# Designing a nanobody against a putative cupin domain-containing protein

The target is a putative cupin domain-containing protein from Pseudomonadota.

Target sequence: MSGNLFAGLPSAPEADEHFEQLHAGAGVRIERIVSTGQCSPPGFWYEQPDDEWVVLLSGSAQLRLADEAAPRMLRPGDWVFIPARARHRVEATDPEQVSVWLAVHLPAATV

Starting nanobody, numbered sequentially rather than by an antibody scheme: EVQLVESGGGLVQPGGSLRLSCAASGFTFSTYAMAWYRQAPGKGRELVAGIRSSGRQLYADSVKGRFTISRDNAKNTLYLQMNSLRPEDTAVYYCAANERQGLFGVDYDHWGQGTLVTVSS

Predicted structure:
């Protein structure tokens, strides 16, 4: 099975981000995330038990980790490792271009 | 017929803990995003925590470090573990389900009837 991460993208801004699971197995999940200018609502944070490795492939974003004073400014090709249970939020995504993310979720180390 | 039935509410002292459950039937639970909302007297409903079918979890800042959302797809049940409860957590808590995977700013397909949580001395 194969595909293209830039296929089937929205042609206009939408109310919701698109989340597509591309693969799952052996505790690993791989998903594509497509943003058309959305951001995390004020006062909301993601936090989950798995590690996450995420790369921005198009567009732009501002990713905020709760323990950092300022958001990280992401351009295409930038990646971030988000440790398990680290609180994070997306403060902005590109208002004029589709932003495409590839996220890999990994089991956190148990020892 | 779709049903979402919350349980586990009650009266608890500040600093206490409760575990809410939401038993789901009548739809394919594992493919839906699930959420807990709450409504305090005289206020609108607000999102407390959400969990996508992928397991990605979202929390309101007001409950950070105190509440944990989880799901058991084998039992078709959504959970909310509430620790370090405060009087401002007093509300009716509602279970909600959304097939579109959106957690915020969307209409949910199904809602439960709610379970009351009262945090008081």
């Amino acid at each position: 099975m194969s595909g293209n991460l830039f296929a089937g993208l929205p042609s206009a801004p939408e109310a919701d981000e698109h989340f597509e699971q591309l693969h799952a197995g052996a505790g690993v999940r791989i998903e594509r995330i497509v943003s058309t200018g959305q951001c995390s609502p004020p006062g909301f944070w993601y936090e989950q038990p798995d590690d996450e490795w995420v790369v921005l492939l198009s567009g732009s974003a501002q990713l905020r980790l709760a323990d950092e004073a300022a958001p990280r400014m992401l351009r295409p090709g930038d990646w971030v490792f988000i440790p398990a249970r680290a609180r994070h939020r997306v403060e902005a995504t590109d208002p004029e271009q589709v932003s495409v993310w590839l996220a890999v979720h990994l089991p956190a180390a148990t020892v | 017929e779709v049903q979402l039935v919350e349980s586990g509410g009650g009266l608890v002292q500040p600093g206490g803990s409760l575990r809410l459950s939401c038993a789901a039937s009548g739809f394919t639970f594992s493919t839906y995003a699930m959420a807990w909302y709450r409504q305090a007297p005289g206020k609108g409903r607000e999102l407390v925590a959400g969990i996508r079918s992928s397991g990605r979890q979202l929390y309101a800042d007001s409950v950070k470090g105190r509440f944990t959302i989880s799901r058991d797809n084998a039992k078709n049940t959504l959970y909310l573990q509430m620790n370090s409860l405060r009087p401002e957590d007093t509300a009716v808590y509602y279970c909600a389900a959304n097939e579109r995977q959106g957690l915020f700013g969307v209409d949910y397909d199904h809602w439960g009837q709610g379970t009351l949580v009262t945090v008081s001395s």

All structures and binding outcomes here are computed predictions, and none has been checked by experiment.

## CDR2 and CDR3

The first mutant combines R56L, Q57S, L58F and V106R. Binder Arg56 forms salt bridges with target Glu31 and Glu52, Gln57 pairs backbones with target Glu47, Leu58 lies against target Phe44, Trp45 and Tyr46, and Val106 grazes target Asp16. Our model estimates that this set greatly diminishes binding. No reliable pose emerges; the lost charge pairing is one plausible cause.

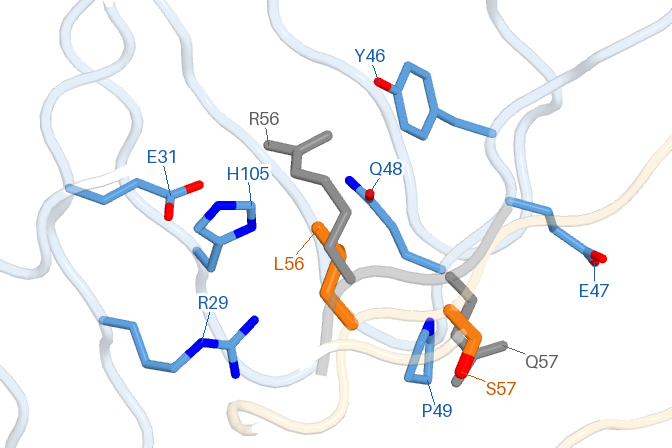
R56L and Q57S near target Glu31, Tyr46 and Glu47, with old side chains gray, new ones orange and target residues blue. Each close-up shows one of several predicted models, with close polar atoms joined by dashes; the description keeps to bonds found in a majority of the models.

R52Y and R56G replace binder Arg52, which touches target Phe19, and the salt-bridging Arg56. This variant's predicted affinity falls sharply, and its placement is uncertain. Both mutants so far remove Arg56, which implicates that substitution without isolating it.

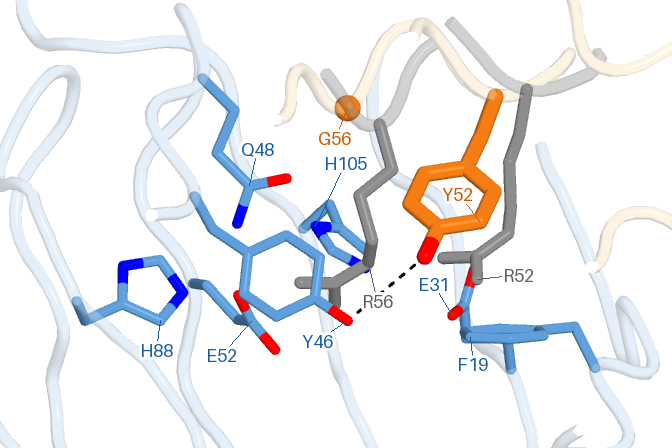
R52Y and R56G near target Phe19, Glu31, Tyr46 and Glu52.

L58Y and F104L alter binder Leu58, on the target's aromatic stretch, and Phe104, which rests against target Pro41 and Phe44. One would expect this variant to bind far more weakly than the starting design. No convincing complex results, perhaps because both substitutions reshape the packing around target Phe44.

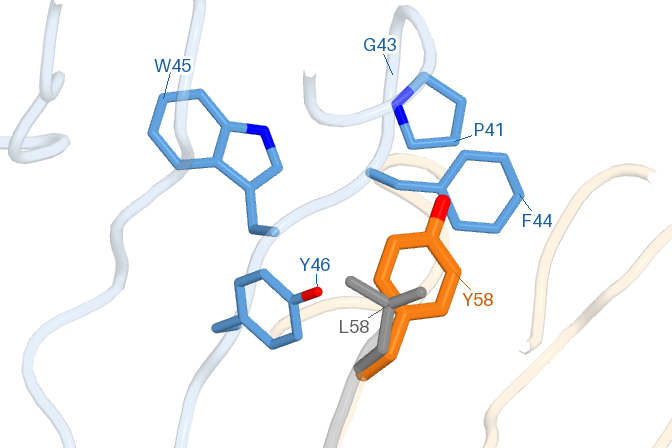
L58Y, overlaid on the earlier design's pose, beside target Phe44, Trp45 and Tyr46.

R52L alone changes the binder arginine on target Phe19. Here's my read on the prediction: probably a large gain in affinity, making this the current lead. Leu52 keeps the Phe19 contact, which binder Arg56 now shares. New hydrogen bonds join binder Ser54 to target Glu31 and the binder's Phe104 backbone to target Asp16. Removing a long, charged neighbor may let Arg56 and its loop settle better.

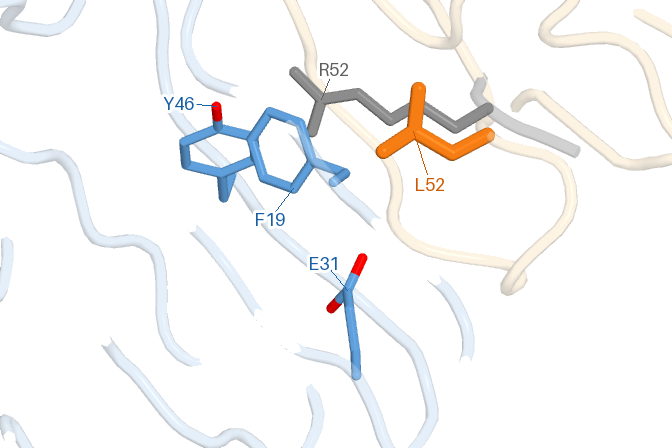
R52L beside target Phe19, Glu31 and Tyr46.

G105S adds a side chain to binder Gly105, whose backbone hydrogen-bonds to target Asp16. Should it be adopted, the target is predicted to be held about equally tightly, so the lead stands. Serine adds a hydrogen bond to Asp16, but that may merely replace bonding to water.

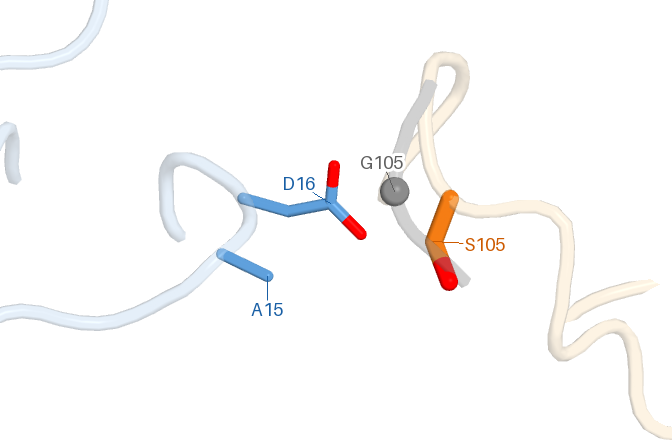
G105S beside target Ala15 and Asp16.

## Along the target's aromatic strand

L58A trims the binder leucine spanning target Phe44, Trp45 and Tyr46. Our model estimates essentially no change in binding, and leucine stays. Alanine reaches only Tyr46, suggesting that the wider contact contributes little.

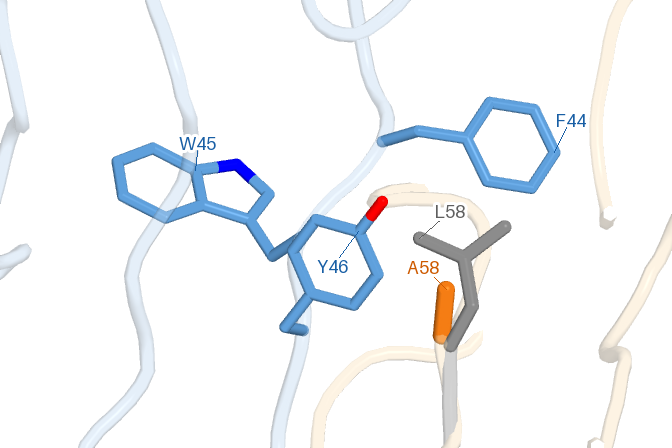
L58A against target Phe44, Trp45 and Tyr46.

Y59F comes paired with G105S. Binder Tyr59 shares a backbone hydrogen bond with target Trp45 and leans on target Glu47, while Gly105 bonds to target Asp16. The variant's predicted affinity increases, and it becomes the current lead. Both positions keep those contacts, though binder Phe104 loses its bond to Asp16. Since G105S alone is neutral, Y59F or the combination seems responsible, but the contacts don't show why.

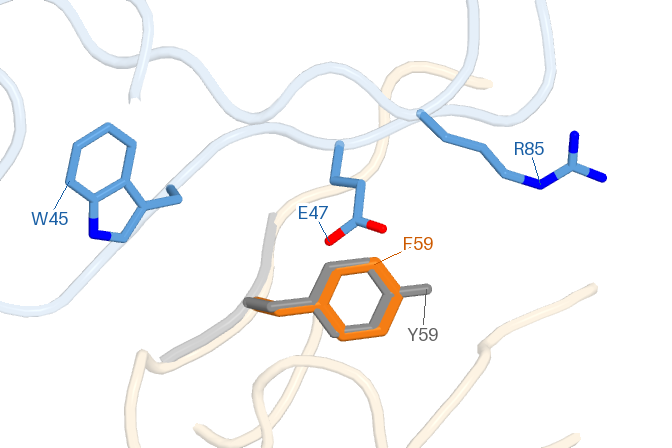
Y59F near target Trp45, Glu47 and Arg85.

Next come Q57D, F59L, Q101D and F104V. Binder Gln57 meets target Glu47 and Gln48, Phe59 meets target Trp45 and Glu47, Gln101 touches target Phe19, and Phe104 covers target Pro41 and Phe44. One would expect much weaker binding than with the current lead. Asp57 loses the backbone pairing with Glu47, Leu59 and Val104 lose their predecessors' packing, and Asp101 only skims the target. Smaller hydrophobes and added acids near an acidic surface could both hurt.

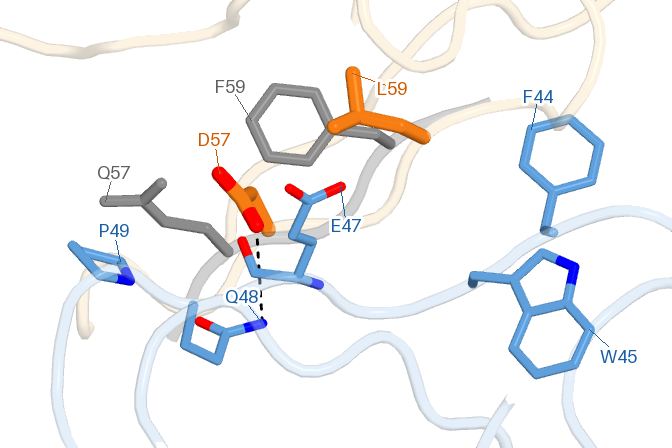
Q57D and F59L along target Trp45, Glu47 and Gln48.

L58A is tried again on this lead, where binder Leu58 still spans target Phe44 to Tyr46. My read on the modelled result: probably no real difference in affinity, so it isn't kept. Ala58 touches only Tyr46, but binder Leu103 and Phe104 now reach that ring too, which may compensate.

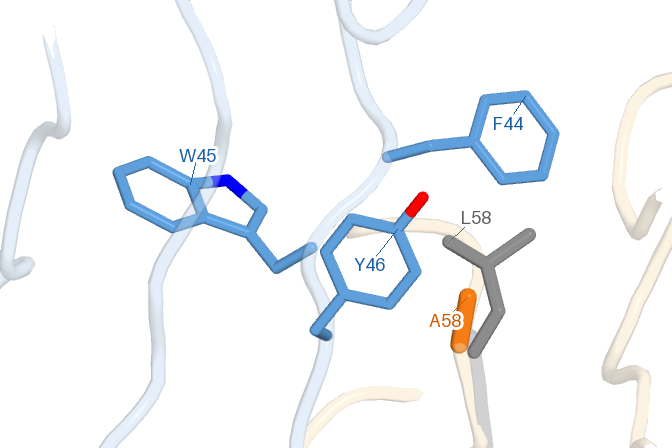
L58A beside target Phe44, Trp45 and Tyr46.

L58D and S105A change that same leucine and the binder serine whose backbone bonds to target Asp16. Should they be adopted, the predicted hold on the target will be far weaker. No trustworthy pose is found. Position 58 tolerates alanine and 105 manages without a hydroxyl, so I suspect the cost of placing a charge against aromatic rings.

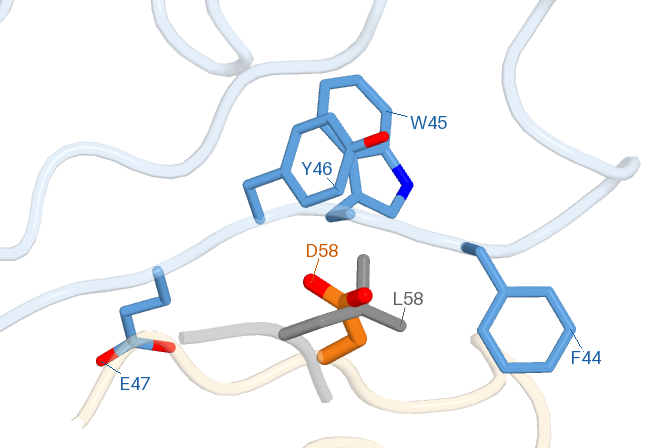
L58D near target Phe44, Trp45, Tyr46 and Glu47.

## Around target Phe19 and Glu31

The next mutant carries L52R, S53Y, S54Y and F104R. Binder Leu52 touches target Phe19, both serines bond to target Arg29, Ser54 also bonds to target Glu31, and Phe104 covers target Pro41 and Phe44. Our model estimates a large loss of binding. Arg52 gains a salt bridge to Glu31, but the Arg29 bonds vanish, Arg104 leaves Phe44, and binder Arg56 and Gln101 leave Phe19. The new contacts apparently cannot repay those losses.

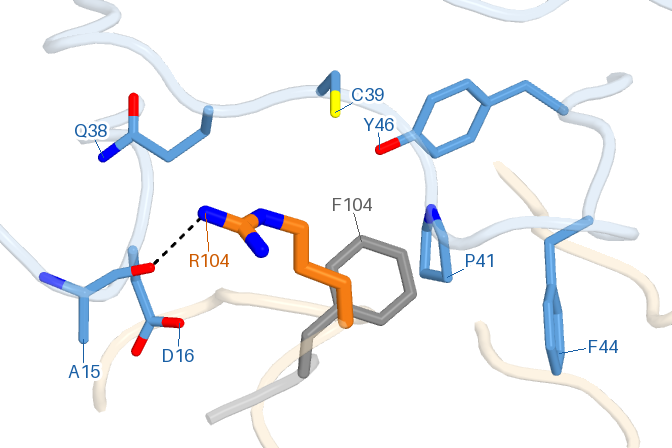
F104R near target Gln38, Pro41 and Phe44.

R56K and F59Y alter binder Arg56, which bridges target Glu31 and Glu52 while touching target Phe19 and Tyr46, and binder Phe59, beside target Trp45 and Glu47. The variant's computed affinity drops steeply. Tyr59 preserves the contacts at its position, whereas Lys56 keeps Glu52 and Tyr46 but loses Glu31 and Phe19. Lysine's amine probably cannot span what arginine's broad guanidinium group does.

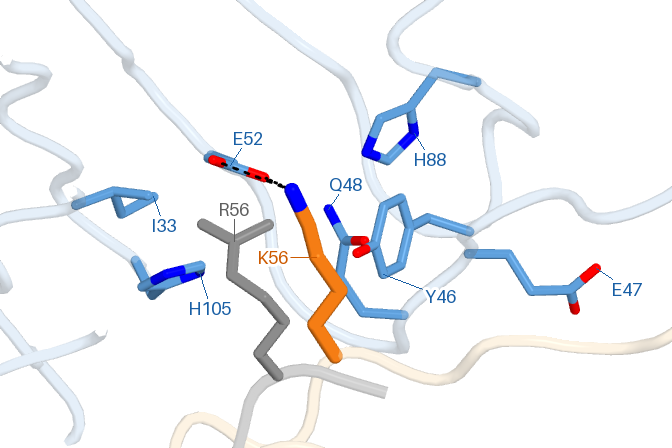
R56K among target Tyr46, Gln48, Glu52 and His88.

L52Q, Q57M, L58A and G102A arrive together. Binder Leu52 touches target Phe19, Gln57 meets target Glu47 and Gln48, Leu58 lies on the aromatic strand, and Gly102 grazes target Asp16. One would expect this variant to bind more tightly, and it becomes the current lead. Met57 keeps the backbone pairing and lies against Glu47, Ala102 contacts Asp16, and Gln52 hardly reaches Phe19. Ala58 touches only target Tyr46, while binder Phe104 extends onto that ring and target Ser40. Better overall packing may explain the gain, but no single substitution can be credited.

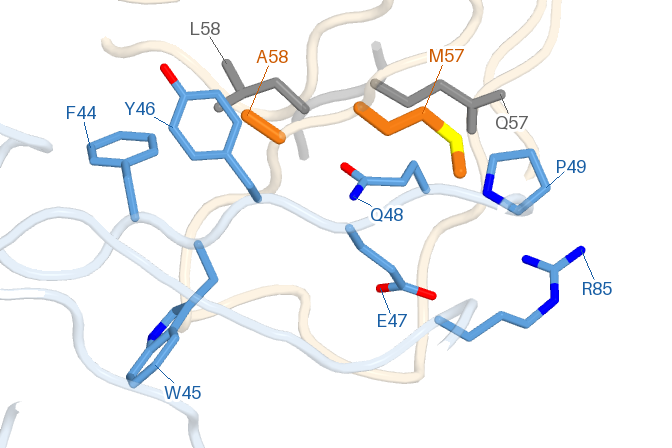
Q57M and L58A along target Phe44, Tyr46, Glu47 and Gln48.

## The patch at target Pro41 and the adjoining strand

F104L replaces the binder ring touching target Ser40, Pro41, Phe44 and Tyr46. My read on the prediction: probably a loss in affinity. Leucine reaches the same residues, so the difference may lie in how well a flat ring fits against proline and aromatic neighbors.

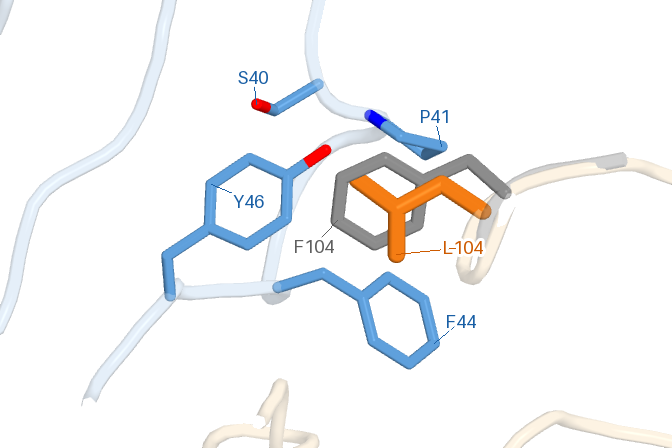
F104L against target Ser40, Pro41, Phe44 and Tyr46.

F104P puts proline on that same patch. Should it be adopted, the target is expected to be held much more weakly. Pro104 retains target Pro41 and Phe44 but loses Ser40 and Tyr46, and binder Met57, Ala60 and Gln101 also lose contacts. Proline's small ring and constrained backbone likely rearrange the loop.

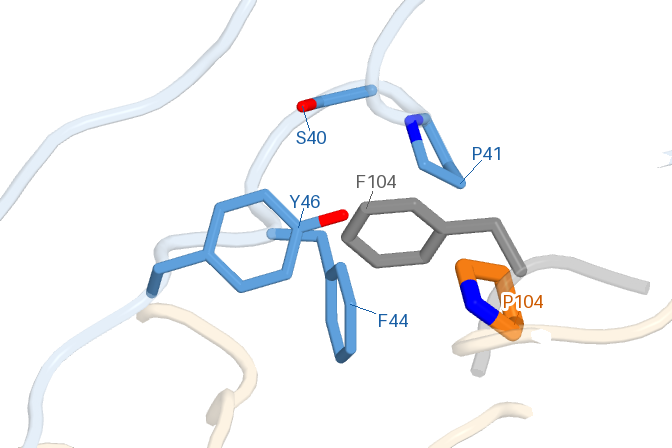
F104P against target Ser40, Pro41, Phe44 and Tyr46.

M57Q and F59Y restore the original binder residues where Met57 and Phe59 both lean on target Glu47. Our model estimates about the same binding, and the lead is retained. The backbone bonds to target Glu47 and Trp45 survive, while the packing against Glu47 goes and Gln57 touches target Gln48. Backbone pairing may matter more here than these particular side chains.

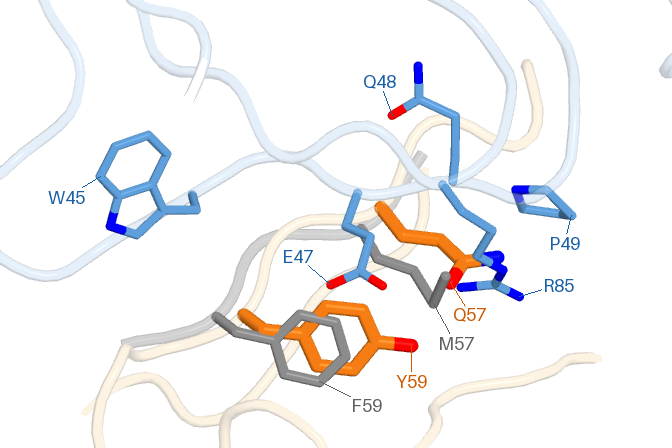
M57Q and F59Y near target Trp45, Glu47 and Gln48.

F59V and S105N change binder Phe59, backbone-paired with target Trp45, and binder Ser105, hydrogen-bonded to target Asp16. The variant's predicted affinity decreases. Both bonds disappear and the new residues only brush the target, so either substitution could be responsible.

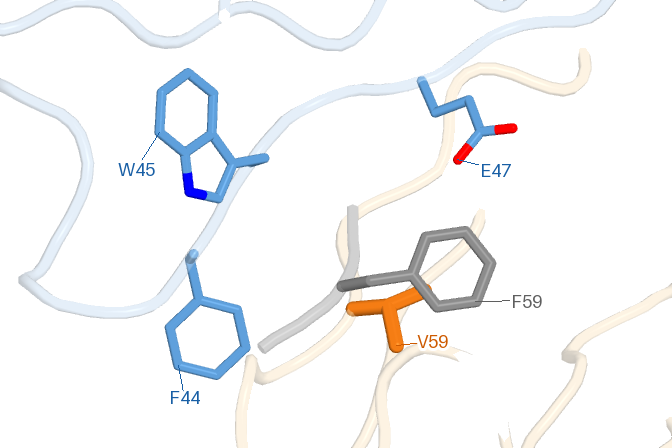
F59V beside target Phe44, Trp45 and Glu47.

## The whole interface

The best design carries R52Q, Q57M, L58A, Y59F, G102A and G105S, and is predicted to bind far better than the starting nanobody.

Final sequence: EVQLVESGGGLVQPGGSLRLSCAASGFTFSTYAMAWYRQAPGKGRELVAGIQSSGRMAFADSVKGRFTISRDNAKNTLYLQMNSLRPEDTAVYYCAANERQALFSVDYDHWGQGTLVTVSS

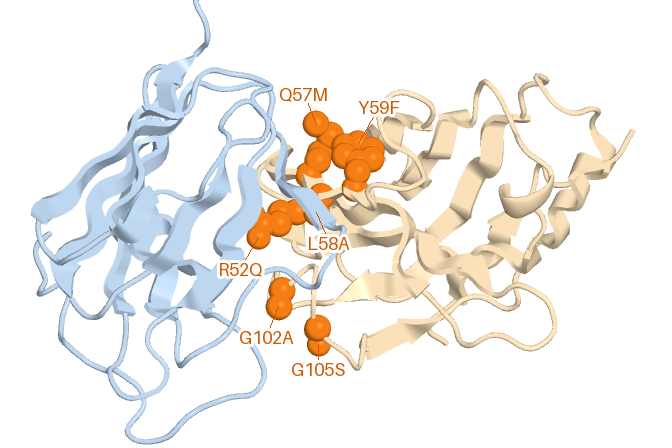
The final complex, with the target pale blue, the binder pale orange and side chains that differ from the start as orange spheres.

The predictions favor a binder built around Arg56, Phe104 and a paired backbone. Arginine at 56 reaches target Glu31 while lying against target Phe19 and Tyr46; every mutant replacing it fares far worse, even with lysine, though none changes it alone. Phenylalanine at 104 suits the patch around target Pro41 and Phe44 better than leucine or proline. The backbones of binder residues 57, 59 and 61 pair with target Glu47, Trp45 and Gly43, and binder Asp61, never varied, adds a salt bridge to target Arg87.

Elsewhere on the binder, they favor leucine or glutamine at 52, methionine or glutamine at 57, alanine or leucine at 58, an aromatic ring at 59, and small residues at 102 and 105 facing target Asp16. They argue against arginine at 52 and, on the weaker evidence of combined substitutions, against acids at 57, 58 or 101, large rings at 53, 54 or 58, and aliphatic residues at 59.